Side-chain replacements in a minibinder against a Sulfolobaceae RNA-binding protein

The target was an RNA-binding protein from Sulfolobaceae, or possibly one domain of it: MKINQAIISVFIHETEDYNKIVNTIESFFSPLISNSKKNVTTAQGHYGNKIIILEYRFDRKSGEQFFKIILEKIETSELMLILTTIDSHIDGSKLYLRFDKQYLIAEHRLVLKEGDDVIKCIISFNTSLENIKEEIKKLVNSRIMHSKL

The starting binder was: QEAAATASALEGMSESQRMQYYEMRADLILRARRLYERAKESGSEEAREELLSEFERMIEEFERRFRELVRQQ

The predicted pose of the binder on its target:
């Protein structure tokens, strides 16, 4: 599946363990994460508190590998949820995924979540929405028919 | 702007229509999870194929209902 770029970002509040969050993300996407451009910036929160914005940007080749890692590591139940709501996650050729930050930290699991306290992934494709949907549908079919659930 | 298609449609809806969308979405998610659990418990290829067919029908029905909801704006 052809990808132009991928971006993963997370807000880290000053009350959180910055090193634990960074190490969790970088370990989860290792070794590919070393092929990304990492950016760390600071912003002012609603009540004047500091928020760290951690971002990893993947180019075309590493972006394709990043998406493959997501598909490889995500549980079948979550992959089915992507399919059930995919039209609400796609705009043009970009796929927007939000994963529960706490599930990744505590359990190394990619669990879809709406709202705050998420890791945001934006994947820009060189292909149509229908091709993206078809590839995910094929993967779901394969896992249900041939893999341990 | 990139998630704008669904977000723009939701912004144009009344509060009642947005509530209907979220109820439809919650129902779809729950039904998909139940289908997954049934597939996980199944031992036969035939039962798994039937569950996949049901899953596809659920997605098509949701997409149809969403298009109708958007058309009502």
């Amino acid at each position: 599946m052809k990808i132009n770029q991928a971006i993963i970002s997370v807000f880290i509040h000053e009350t959180e363990d910055y090193n634990k969050i960074v190490n969790t993300i970088e370990s989860f996407f290792s070794p590919l994460i070393s092929n990304s451009k990492k950016n760390v910036t600071t912003a002012q929160g609603h009540y004047g508190n500091k928020i760290i914005i951690l971002e990893y940007r993947f180019d075309r080749k590493s972006g394709e590998q990043f998406f493959k890692i997501i598909l490889e590591k995500i549980e079948t139940s979550e992959l089915m949820l992507i399919l059930t709501t995919i039209d609400s996650h796609i705009d043009g050729s970009k796929l927007y995924l939000r994963f529960d930050k706490q599930y990744l930290i505590a359990e190394h699991r990619l669990v879809l979540k709406e709202g705050d306290d998420v890791i945001k992934c934006i994947i820009s494709f060189n292909t149509s929405l229908e091709n993206i949907k078809e590839e995910i549908k094929k993967l779901v079919n394969s896992r249900i028919m041939h893999s341990k659930l | 702007q990139e998630a704008a298609a669904t977000a723009s449609a939701l912004e144009g809806m009344s509060e009642s229509q947005r509530m209907q969308y979220y109820e439809m979405r919650a129902d779809l998610i729950l039904r998909a999870r139940r289908l997954y659990e049934r597939a996980k418990e199944s031992g036969s290829e035939e039962a798994r194929e039937e569950l996949l067919s049901e899953f596809e029908r659920m997605i098509e029905e949701f997409e149809r209902r969403f298009r109708e909801l958007v058309r009502q704006q």

All structures and binding effects described here were computed rather than measured.

The first candidate carried R48→L, F55→L and I59→K in the binder's third helix, and its predicted affinity was greatly reduced. R48 had hydrogen-bonded to the backbone of target I144, which a leucine side chain cannot do, while F55 and I59 had covered target L83 and T84. No reliable pose emerged, and the starting design remained the template.

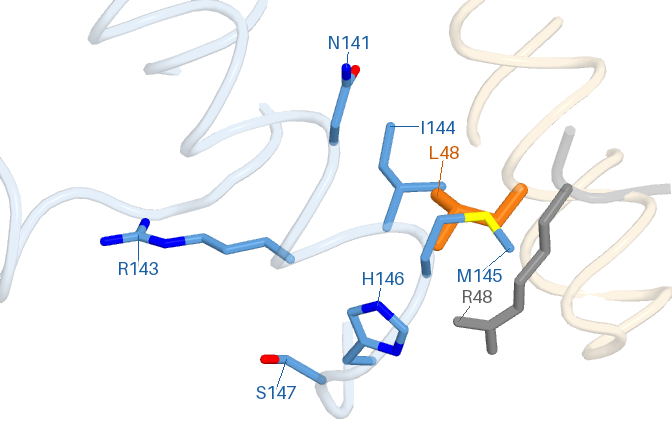
R48→L near target I144 and M145, overlaid on the earlier pose, with the old side chain gray, the new one orange and the target blue. Each close-up shows one of several predicted models, with close polar atoms joined by dashes; the discussion ignores those that don't recur across predictions.

R25→M, L52→F and F55→I appeared detrimental to predicted binding. Binder R25 had formed a salt bridge with target E114, and L52 and F55 had lain against target I144 and M80, respectively. Lost charge or altered shape could have been responsible, but the new pose was too uncertain to say.

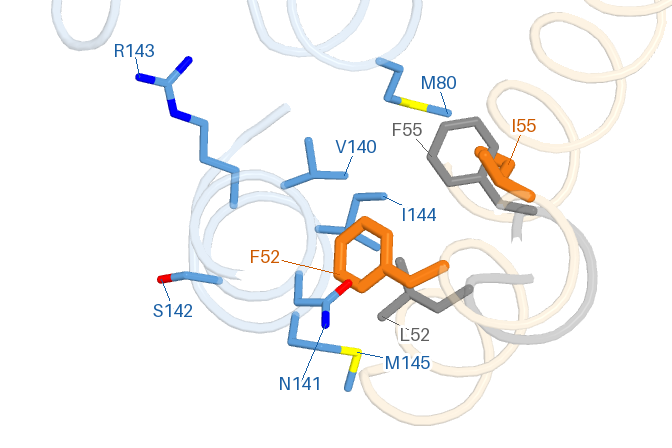
F55→I and L52→F near target M80 and I144, overlaid on the earlier pose.

A3→W, R48→W and E49→W were expected to weaken the complex greatly. Binder A3 had only grazed target D91, whereas R48 and E49 had flanked target M145. Adjacent tryptophans may have been too bulky there, although no dependable pose was obtained.

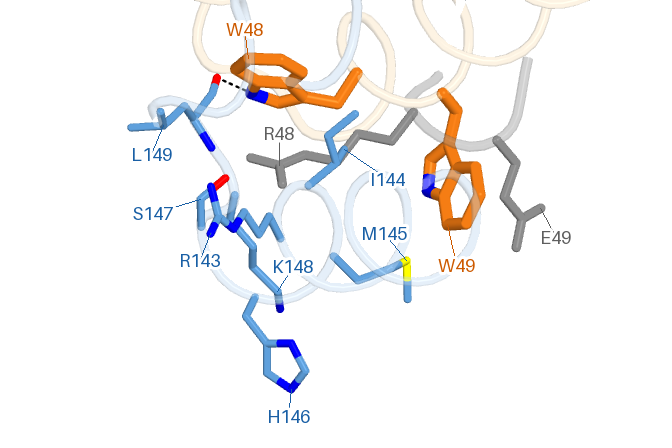
R48→W and E49→W near target I144 and M145.

Predicted affinity after Y36→L and R48→D was reduced. Binder Y36, in the second helix, had spanned target T76, S77, M80 and L149. The placement was again uncertain, but aspartate, like leucine, could not have donated the side-chain hydrogen bond made by R48.

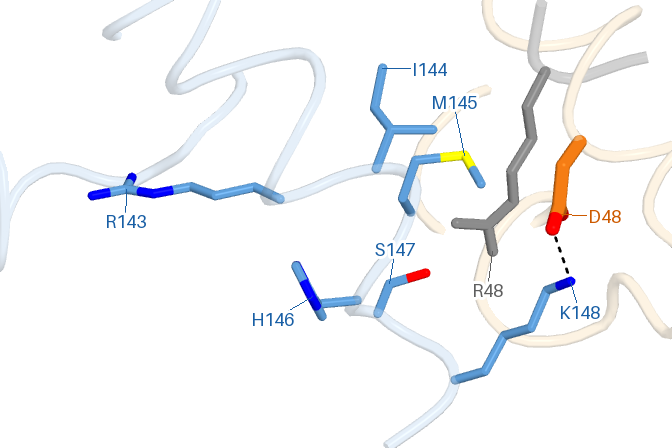
R48→D near target I144 and M145.

A4→R, A7→S and S8→P, near the binder's N-terminus, appeared beneficial in the prediction, and this candidate became the template. Residue 4 exchanged a backbone hydrogen bond to target D91 for packing against target Y96. Positions 7 and 8, previously without steady partners, now met the target, serine at S88 and proline at D91 and Y96. Proline suits a helix start and may have steadied this segment, though the pose also shifted.

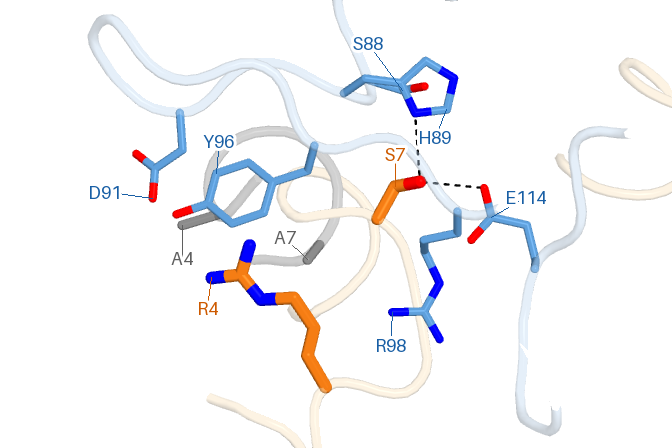
A7→S and A4→R near target S88, D91 and Y96, with the old binder overlaid on the new pose.

R25→N, K40→I and M58→H were expected to weaken the complex. The short, neutral asparagine gave up the salt bridge to target E114 and the packing against target L81, a plausible cause. Binder I40 still touched target L149, and position 58 lost only a marginal contact.

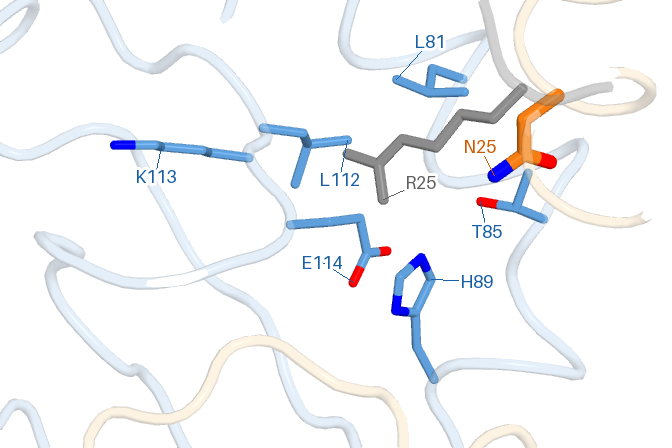
R25→N near target L81, T85 and E114.

Modelled affinity after Q1→N, R48→K and E63→Q was greatly improved, and all three entered the template. Binder N1 only brushed the target. Lysine, like arginine, packed against target M145 and hydrogen-bonded to target S147. Q63 gave up a salt bridge to target K133 but removed a negative charge beside target D87, perhaps relieving repulsion. Binder R4 also gained a salt bridge to target D91, and no single replacement could be credited.

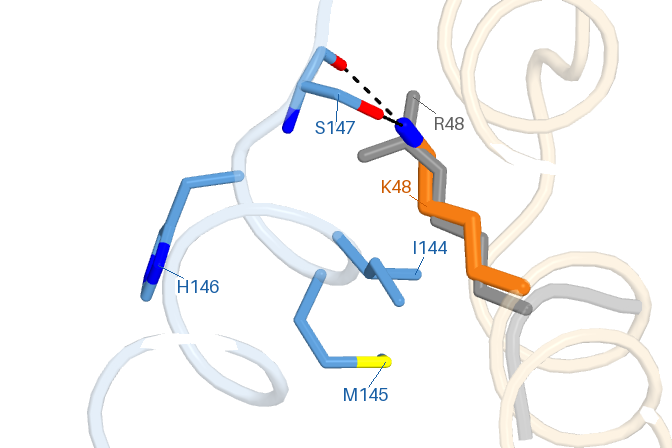
R48→K near target M145 and S147.

R25→E, A39→V and L52→V appeared strongly detrimental to computed binding. Glutamate replaced the salt bridge to target E114 with a probably repulsive pairing of like charges. Binder V39 touched target I144 but lost alanine's backbone hydrogen bond to target S147, while V52 kept target N141 and I144 but no longer reached M145.

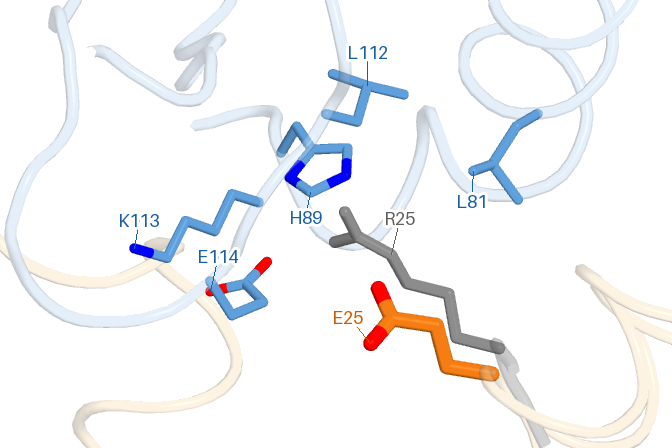
R25→E near target L112 and E114.

A32→G, A39→I and E49→K were expected to weaken the complex substantially. Glycine, a poor helix former, lost alanine's contact with target M80. Binder I39 repeated valine's exchange of the bond to target S147 for contact with target I144, suggesting that branched side chains fitted poorly there. Binder K49 still lay against target M145.

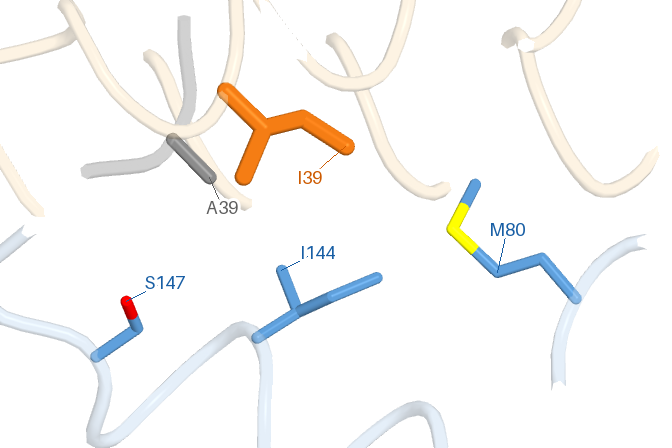
A39→I near target I144 and S147.

Predicted affinity after S7→A, L35→A and Y36→Q fell sharply. Without its hydroxyl, binder residue 7 lost its side-chain hydrogen bonds to target H89 and E114. A35 no longer reached target M80, and Q36 merely grazed target S77, where tyrosine had covered target T76, I144 and S147. Any of these losses could have contributed.

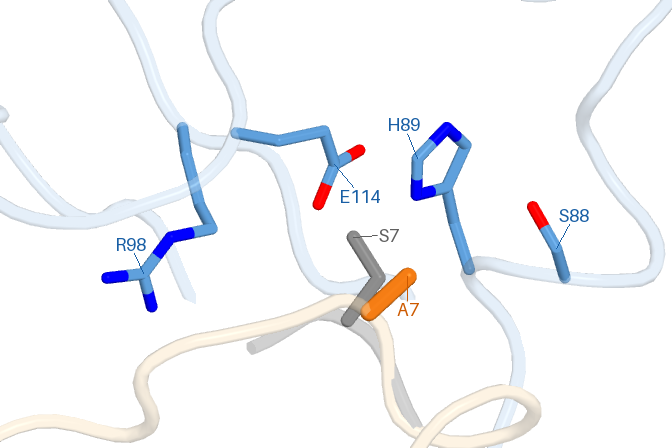
S7→A near target H89 and E114.

A5→Y, P8→G and F66→Y appeared highly detrimental in the model. Binder residue 5 lost its backbone hydrogen bond to target R98, and glycine kept none of proline's packing against target H89, I90, D91 and Y96. Binder Y66 still met target S88. Binder R4 lost its salt bridge too, suggesting a loosened N-terminal segment.

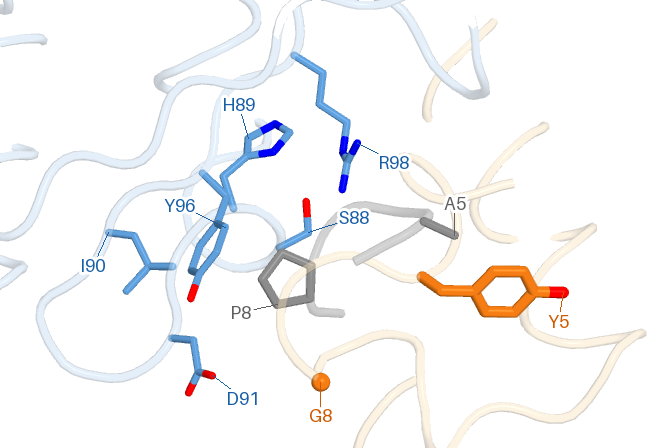
P8→G and A5→Y near target D91, Y96 and R98.

R25→E and E45→D were expected to weaken the complex markedly. Binder E25 again faced the like charge of target E114, and the shorter D45 lost contact with target M145. A second large decline with E25 pointed to repulsion, although this replacement was never tested alone.

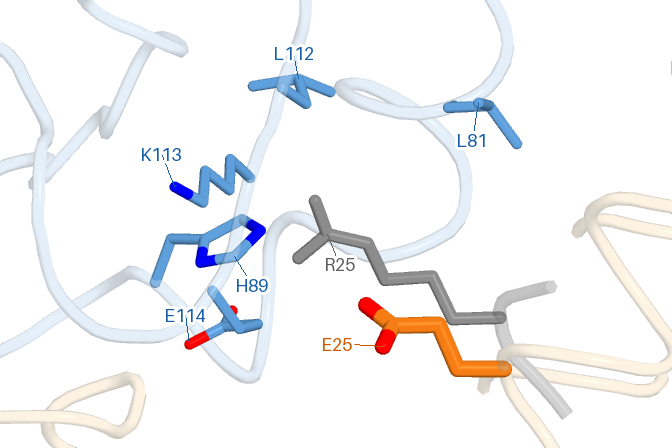
R25→E near target L81 and E114.

Computed affinity after A32→I and L52→V improved, and the pair was carried into the template. Isoleucine extended alanine's contact with target M80 to S77 and L81, plausibly filling a largely hydrophobic space. Valine retained target N141, I144 and M145, so it was tolerated in this setting. Binder R25 lost its salt bridge to target E114, which was evidently dispensable here.

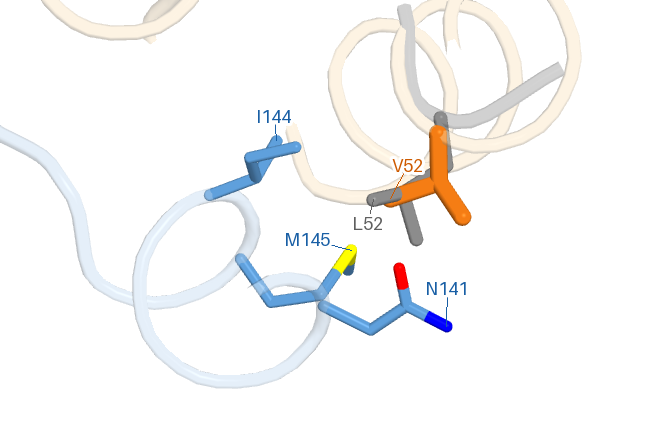
L52→V near target N141, I144 and M145.

E2→F and A5→R appeared inconsequential for predicted binding and were not retained. Binder residue 2 exchanged a salt bridge with target K94 for packing against target I7 and S9. Binder R5 kept the backbone bond to target R98 and added a salt bridge to target D116. Gains and losses may have cancelled.

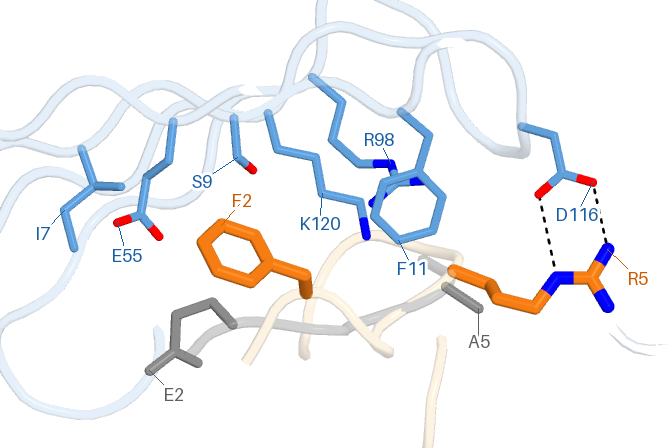
E2→F and A5→R near target I7, S9, R98 and D116.

P8→Q, I32→F and F62→Y were expected to weaken the complex considerably. Of proline's partners, glutamine kept only target D91, while binder F32 and Y62 touched the same residues as their predecessors. The pose shifted and binder R4 lost its salt bridge, as had happened with glycine at position 8. This implicated the loss of proline, although crowding by F32 remained possible.

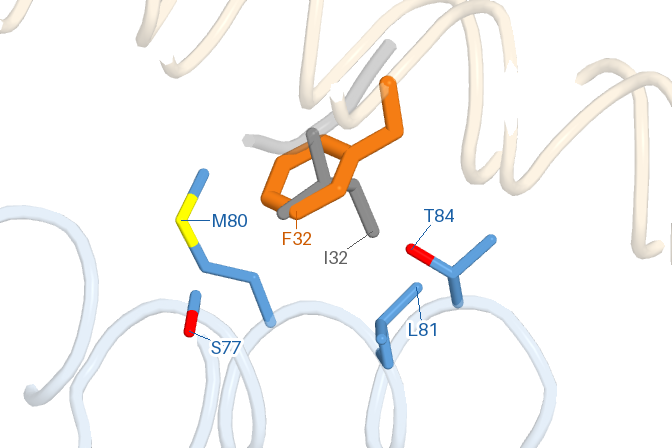
I32→F near target S77, M80 and L81.

Predicted affinity after N1→V and Y36→D was essentially unchanged, and the template was kept. Binder V1 gained contact with target I53, whereas D36 traded tyrosine's packing against target T76, M80 and S147 for S77. The contacts did not explain this tolerance, which cautioned against blaming position 36 for earlier declines.

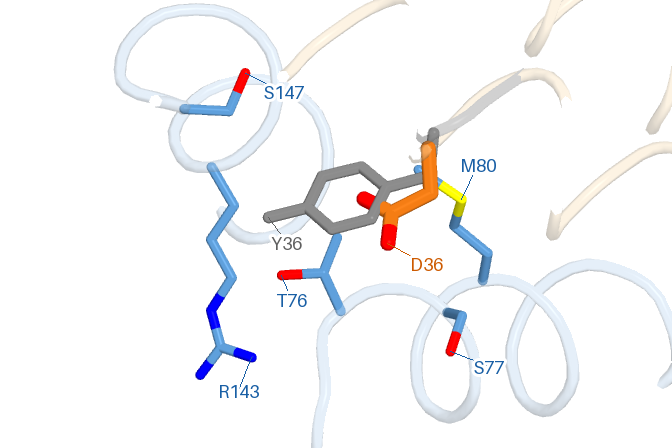
Y36→D near target T76, S77 and M80.

The best design combined Q1→N, A4→R, A7→S, S8→P, A32→I, R48→K, L52→V and E63→Q, and was predicted to bind far better than the starting binder: NEARATSPALEGMSESQRMQYYEMRADLILRIRRLYERAKESGSEEAKEELVSEFERMIEEFQRRFRELVRQQ

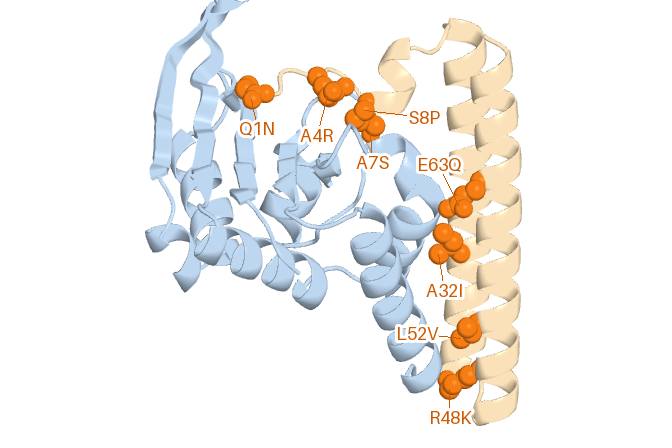
The final complex, with the target pale blue, the binder pale orange and the side chains that differ from the start as orange spheres.

Overall, the predictions favored hydrophobic side chains at binder positions 28, 29, 32, 55, 59 and 62, covering the target helix around M80, L81 and T84, with isoleucine at 32. At the binder's N-terminus they favored arginine at 4 beside target D91, serine at 7 bonding to target H89 and E114, and proline at 8 against target Y96. Near the target's C-terminus they favored alanine at binder position 39, a long hydrogen-bond donor such as lysine at 48, and a modest aliphatic residue at 52. Neutral glutamine at 63 appeared to suit the neighborhood of target D87, while position 36 seemed more forgiving.

Since replacements always came in groups, these preferences remained inferences. On the same terms, the predictions disfavored an acid at binder position 25 facing target E114, loss of the proline at 8, glycine at 32, branched residues at 39, and hydrophobic or acidic residues at 48.